# A helical minibinder on a DUF2188 domain

The binder covers a patch of strands and loops on a DUF2188 domain-containing protein from a Thermoleophilaceae bacterium, where aromatic and aliphatic side chains lie among charged ones.

Target sequence: MKAQTTLIYFGGSDTDPVWVNGTPEDIGASIQEASRARELLNASSPRGLDVRINPERVTFIRAGKDVEVPE

Starting binder, 90 residues: SNYSIADERLAMRAFKKMVKTGKDFAGLVPKKDAKTMKKIYKKLMKFVKENIDDVDSVSDEEMNEVGMAFVYSLSDKEFKILLKAAKAAQ

The two are predicted to dock like this:
Amino acid sequence: MKAQTTLIYFGGSDTDPVWVNGTPEDIGASIQEASRARELLNASSPRGLDVRINPERVTFIRAGKDVEVPE
Amino acid sequence: SNYSIADERLAMRAFKKMVKTGKDFAGLVPKKDAKTMKKIYKKLMKFVKENIDDVDSVSDEEMNEVGMAFVYSLSDKEFKILLKAAKAAQ
Repeated sequence: MKAQTTLIYFGGSDTDPVWVNGTPEDIGASIQEASRARELLNASSPRGLDVRINPERVTFIRAGKDVEVPE
Repeated sequence: SNYSIADERLAMRAFKKMVKTGKDFAGLVPKKDAKTMKKIYKKLMKFVKENIDDVDSVSDEEMNEVGMAFVYSLSDKEFKILLKAAKAAQ
């Protein structure tokens, strides 16, 4: 089974993004909601690390490659 | 976990450096890990060949996408060894 991922940038396209589980649509909506709530966004990486993202630092997002999810 | 988001990003930078230079990082890890690092490099070159049409013209965005997919494909053992090389290459 493949699952969608998102690359979250904090600078230009030549900088290193953070890679998280979730569709760009869902992650984009979550960034907007976290910004409105003045909260950090909770997400996870495909390797299972918890990620806290400051929505005010995000410049743009892009689709990452789909990843194979067990079961 | 023995690693962080910063470690994932550092492994990603090591991927990019190996792709851009064409250099194996086996010399940057302990002797006991060198054989595995050579295996990781071979997997990297195969992965690049299968996913990037032209390394010299690949966009930053595609490089990030392919690099993250490559790092995800590594076993935990392979990731830890790549990370040792990446830290030594800093």

The binder's third helix runs past target Tyr9, Pro17, Trp19, Arg62 and Lys65. Its first helix meets target Asp16 and Leu49, and its fourth meets target Arg47. Each round makes one swap in the parent sequence, the best design so far. All structures and binding effects here are computed, not measured.

## The third helix and the Arg47 loop

The first round puts aspartate in place of binder Glu62, which has no lasting contact with the target. Per the model, the swap probably leaves recognition intact. Asp62 forms a salt bridge with target Arg62, but an exposed ion pair may barely repay the cost of shedding water. Glutamate stays.

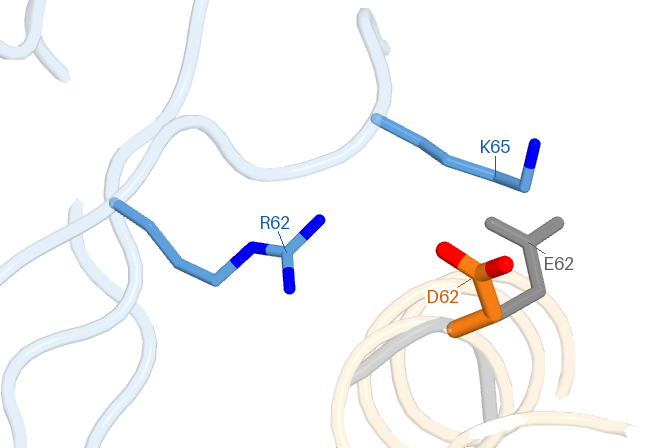
Aspartate (orange) in place of binder Glu62 (gray), with target Arg62 and Lys65 in blue. Here and below, any dashes link polar atoms that lie close in one sampled model; only those that persist from model to model count as bonds in the text.

Next comes methionine in place of binder Phe79, a fourth-helix residue resting against target Arg47. Relative to the parent sequence, the swap weakens the predicted association. The model finds no reliable bound arrangement, so a penalty for methionine's flexibility is only a guess. The swap is dropped.

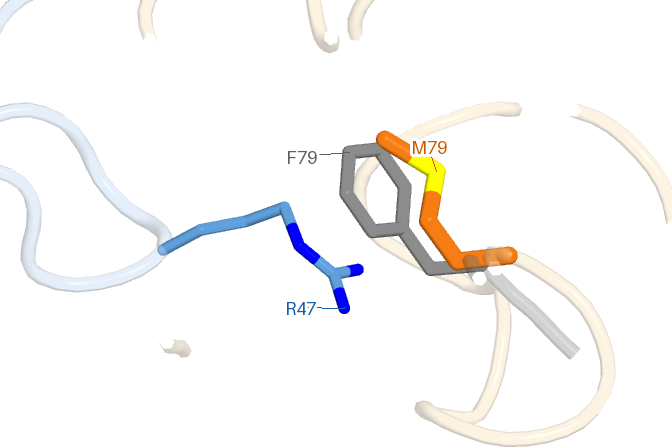
Methionine in place of binder Phe79, with target Arg47.

Phenylalanine then goes in place of binder Met68, which lies against target Trp19. The predicted outcome for engagement of the target is an improvement. The ring keeps that contact and also reaches target Leu7 and Pro17, probably filling this nonpolar patch more fully than a slender methionine can. Phe68 joins the parent sequence.

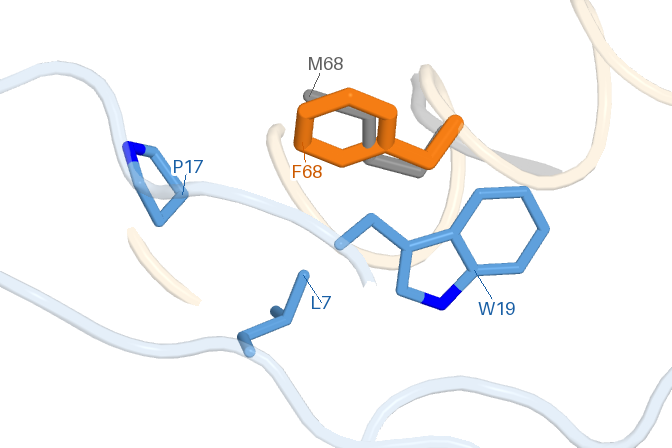
Phenylalanine in place of binder Met68, with target Leu7, Pro17 and Trp19.

## The flank at Leu49 and Arg47

Consider tyrosine in place of binder Ser4, a loop residue that only grazes target Leu49. It is predicted to hurt binding. Tyr4 settles against Leu49 and binder Glu8 gains a hydrogen bond to target Ser45, but binder Tyr3 loses its own hold on Leu49. The new ring may simply displace a useful neighbor, and serine stays.

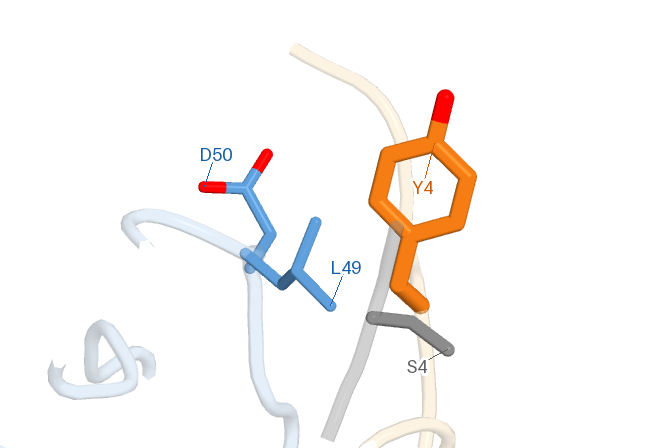
Tyrosine in place of binder Ser4, with target Leu49 and Asp50 and the old binder laid onto the new pose.

The next round tries tyrosine in place of binder Phe79, the ring beside target Arg47. With this swap, predicted binding weakens. Tyr79 still touches the arginine, while binder Tyr3 comes away from target Leu49. The added hydroxyl may shift this flank, though the local contacts offer no clear explanation. The parent sequence is unchanged.

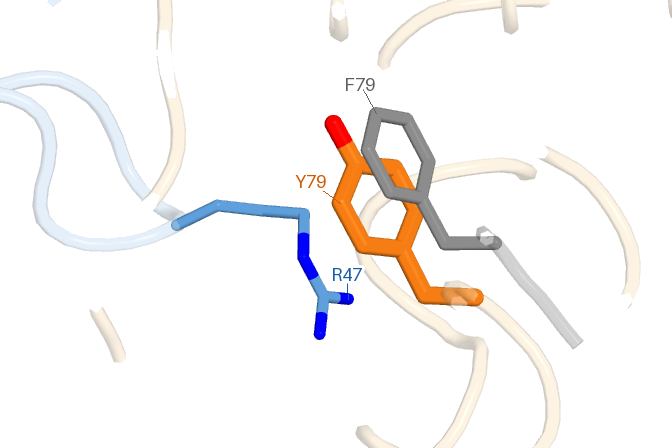
Tyrosine in place of binder Phe79, with target Arg47.

## Along Tyr9 and Trp19

Aspartate goes in place of binder Asn64, which hydrogen-bonds to target Tyr9 and leans on target Pro17. Per the model, the swap probably enhances recognition. Asp64 keeps both contacts. Elsewhere, binder Glu61 gains contact with Tyr9, and binder Tyr72 loses a hydrogen bond to the backbone of target Glu68. A carboxylate may accept the bond from Tyr9's hydroxyl more strongly than an amide of similar shape. Asp64 is carried forward.

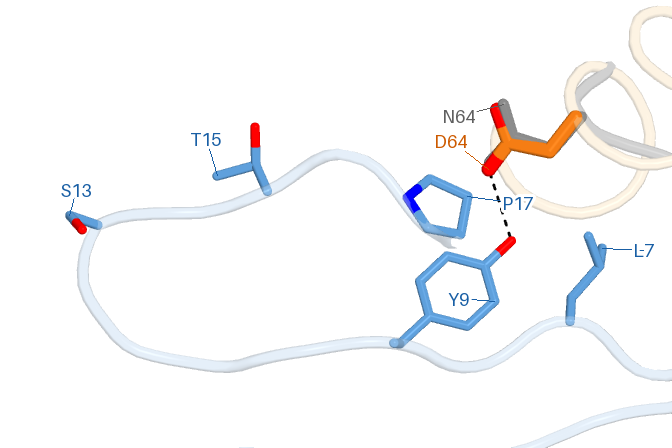
Aspartate in place of binder Asn64, with target Leu7, Tyr9, Ser13, Thr15 and Pro17.

Glutamine is then tried in place of binder Glu61, which touches target Tyr9, Phe60 and Arg62 and bonds to that arginine through its own backbone. Relative to the parent sequence, the swap does not appreciably alter the predicted association. Gln61 stays against Phe60 and Arg62 but gives up the other contacts, while binder Tyr72 regains its bond to target Glu68. These changes may cancel, and glutamate stays.

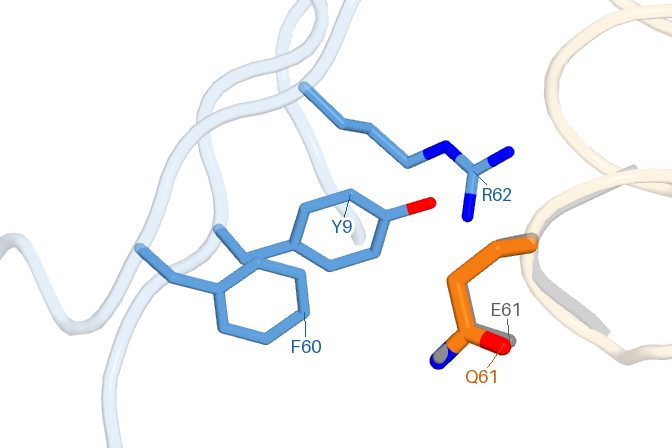
Glutamine in place of binder Glu61, with target Tyr9, Phe60 and Arg62.

Next is glutamate in place of binder Tyr72, which spans target Trp19, Pro46, Arg47 and Val67. The computed outcome for engagement is a loss. Glu72 touches Trp19 and Pro46 and makes a backbone hydrogen bond to Arg47, but no longer packs against Arg47 or Val67. A smaller, charged side chain probably covers this largely nonpolar surface poorly. Tyrosine is retained.

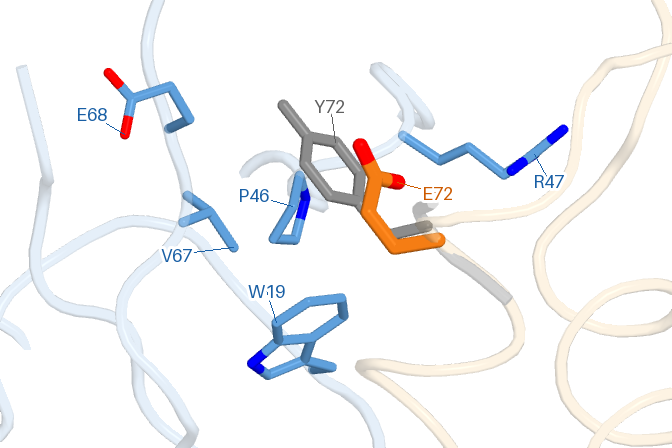
Glutamate in place of binder Tyr72, with target Trp19, Pro46, Arg47, Val67 and Glu68.

## Around Arg47, Leu49 and Lys65

Consider again tyrosine in place of binder Phe79, against target Arg47, now in a parent sequence carrying Asp64. It makes essentially no difference to predicted binding. The arginine contact persists, and binder Tyr72 recovers its bond to target Glu68. The earlier penalty may have depended on the surrounding sequence, but the hydroxyl brings no gain in either setting and is not adopted.

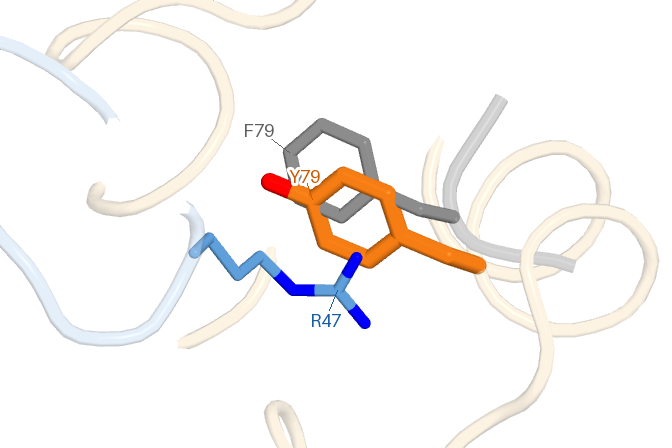
Tyrosine in place of binder Phe79, beside target Arg47.

In the first helix, leucine goes in place of binder Glu8, which rests on target Leu49. With this swap, predicted binding weakens sharply. The binder can no longer be placed with confidence, so there are no new contacts to interpret. Glutamate bonds to target Ser45 in some models and lies near target Arg47, which suggests that the site needs polarity despite its leucine neighbor. Glu8 stays.

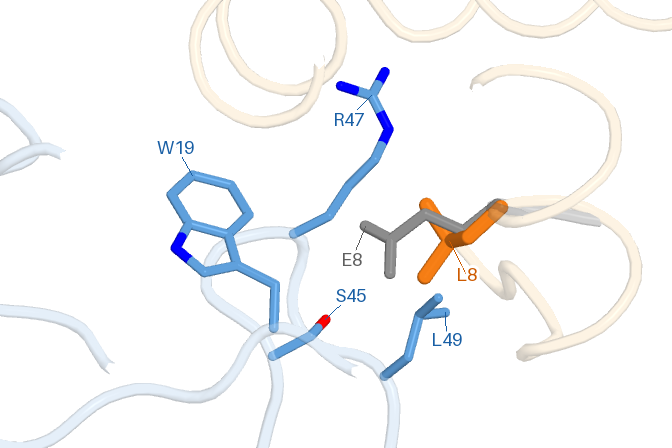
Leucine in place of binder Glu8, laid onto the earlier design's pose, with target Trp19, Ser45, Arg47 and Leu49.

In the second helix, aspartate goes in place of binder Asn51, which touches target Lys65. Per the model, the swap probably impairs recognition. Asp51 still meets the lysine but forms no salt bridge, and binder Tyr72 regains its bond to target Glu68. These contacts do not explain the loss, though a charge partly removed from water without pairing could be costly. Asparagine is kept.

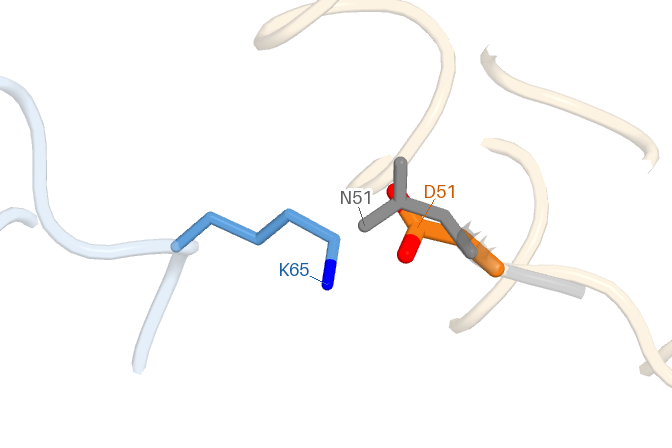
Aspartate in place of binder Asn51, with target Lys65.

The next round puts leucine in place of binder Phe79, against target Arg47. Relative to the parent sequence, the swap strengthens the predicted association. Leu79 holds the same contact, binder Tyr3 now also reaches Arg47, and binder Tyr72 bonds again to target Glu68. Binder Arg9 trades a hydrogen bond to the backbone of target Asp16 for a salt bridge, while binder Ile5 leaves target Val51. Leucine is smaller than either ring and less flexible than methionine, so it may let its neighbors close around the arginine. Leu79 is carried forward.

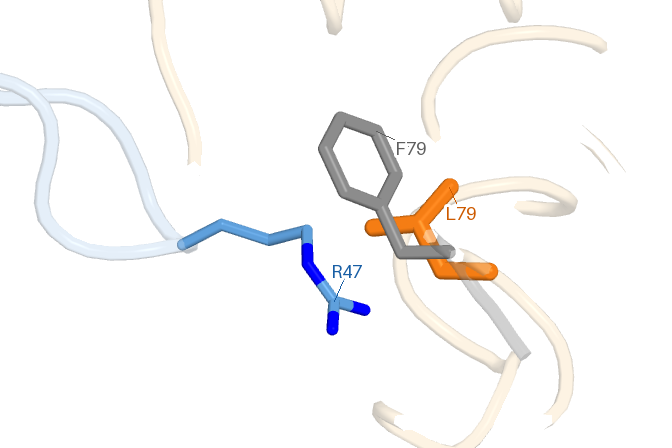
Leucine in place of binder Phe79, with target Arg47.

## The loops bearing Arg47 and Asp16

Consider arginine in place of binder Leu74, a loop residue whose backbone hydrogen-bonds to target Arg47. It is predicted to hurt binding badly. No trustworthy model of the complex emerges. The new positive charge might repel Arg47, or the loop might need leucine to hold its shape. The swap is discarded.

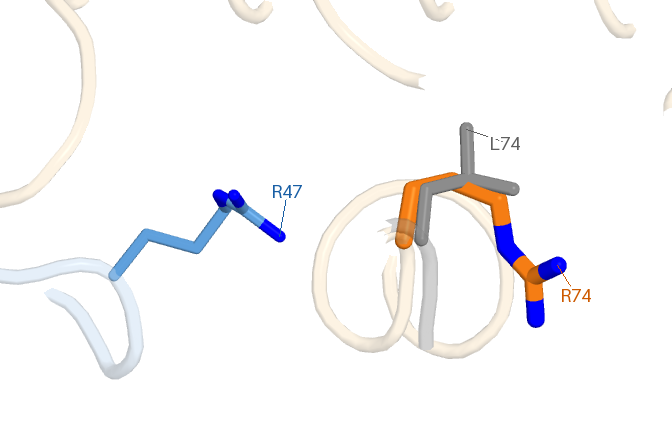
Arginine in place of binder Leu74, laid onto the earlier design's pose, with target Arg47.

Leucine then goes in place of binder Met12, which has no consistent partner on the target. With this swap, predicted binding holds steady. Leu12 only brushes target Asp16 and Pro17. Binder Arg9 exchanges its salt bridge for hydrogen bonds to the backbones of those two residues, binder Ile5 returns to target Val51, and binder Asn51 loses a hydrogen bond to target Lys65. The trades appear to balance, and methionine stays.

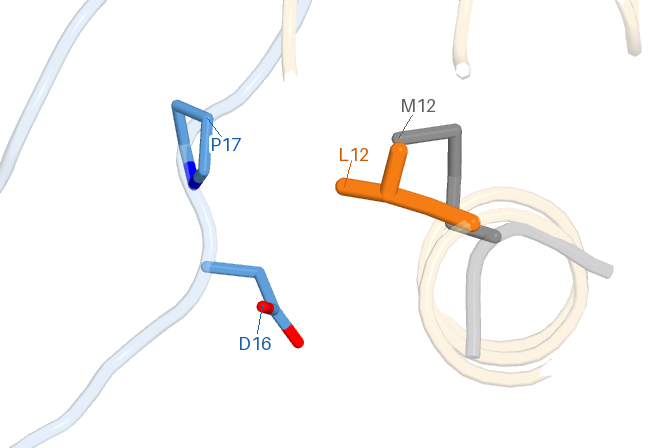
Leucine in place of binder Met12, with target Asp16 and Pro17.

Near the amino terminus, leucine goes in place of binder Tyr3, which lies across target Arg47 and Leu49. Per the model, the swap probably impairs recognition. Leu3 reaches only Arg47, and binder Glu8 also loses contact with Leu49, although binder Ile5 regains target Val51. Bridging the arginine and the leucine seems to take the length of the aromatic side chain. Tyr3 is retained.

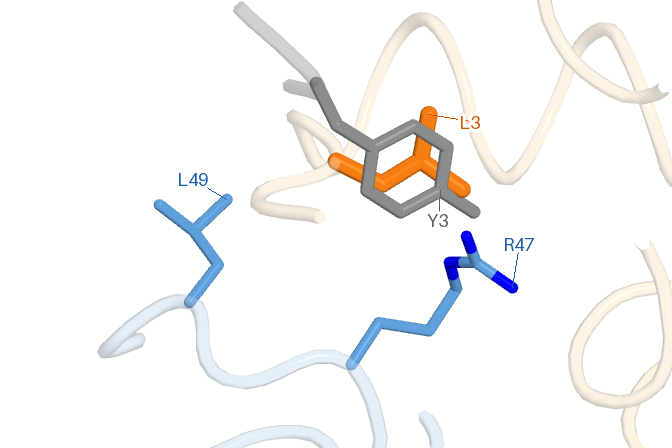
Leucine in place of binder Tyr3, with target Arg47 and Leu49.

Phenylalanine is tried in place of binder Leu74, the backbone partner of target Arg47. The predicted outcome for engagement is a loss. The backbone bond survives, but binder Asn51 loses its hydrogen bond to target Lys65, and binder Glu61 parts from target Tyr9. Together with the arginine result, this suggests that leucine's size and shape help seat the binder. Leu74 stays.

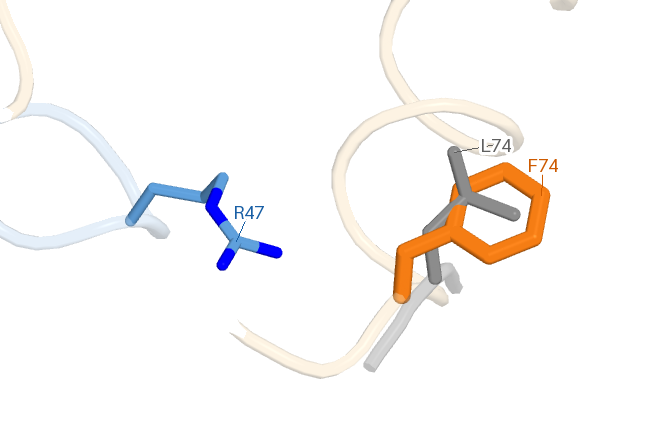
Phenylalanine in place of binder Leu74, with target Arg47.

## The interface as a whole

The best design carries phenylalanine in place of Met68, aspartate in place of Asn64 and leucine in place of Phe79. Its predicted binding is far better than that of the starting design, and its interface is modeled with confidence.

Final binder: SNYSIADERLAMRAFKKMVKTGKDFAGLVPKKDAKTMKKIYKKLMKFVKENIDDVDSVSDEEMDEVGFAFVYSLSDKELKILLKAAKAAQ

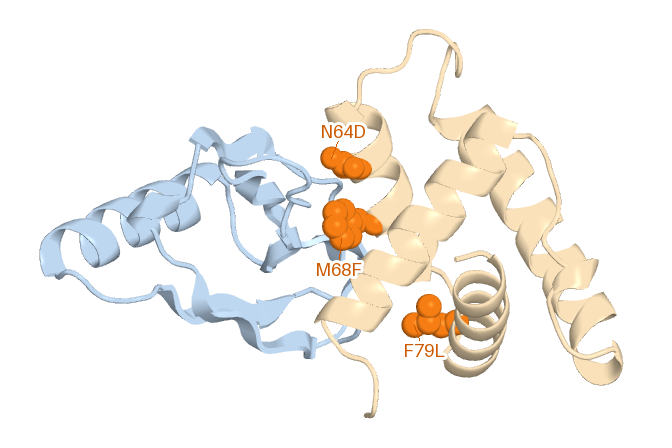
The final complex, with the target pale blue, the binder pale orange and the side chains that differ from the start as orange spheres.

The predictions favor a third helix with aromatic rings at binder positions 68 and 72, covering the nonpolar surface around target Trp19, and aspartate at 64 to accept a hydrogen bond from target Tyr9. Around target Arg47 they favor tyrosine at binder position 3 and leucines at 74 and 79. The backbones of binder residues 71, 72 and 74 hydrogen-bond to that arginine, and binder Asp76 pairs with its charge. Glutamate is preferred to leucine at binder position 8, and neutral asparagine to aspartate at 51, while positions 12, 61 and 62 tolerate conservative swaps.

The models disfavor glutamate at binder position 72, arginine or phenylalanine at 74, and a second tyrosine at 4. At 79, methionine and both rings fall short of leucine. Adding an acid beside a target base brings no assured gain: the swaps that improve predicted binding all keep an existing contact and appear to refine its shape or chemistry.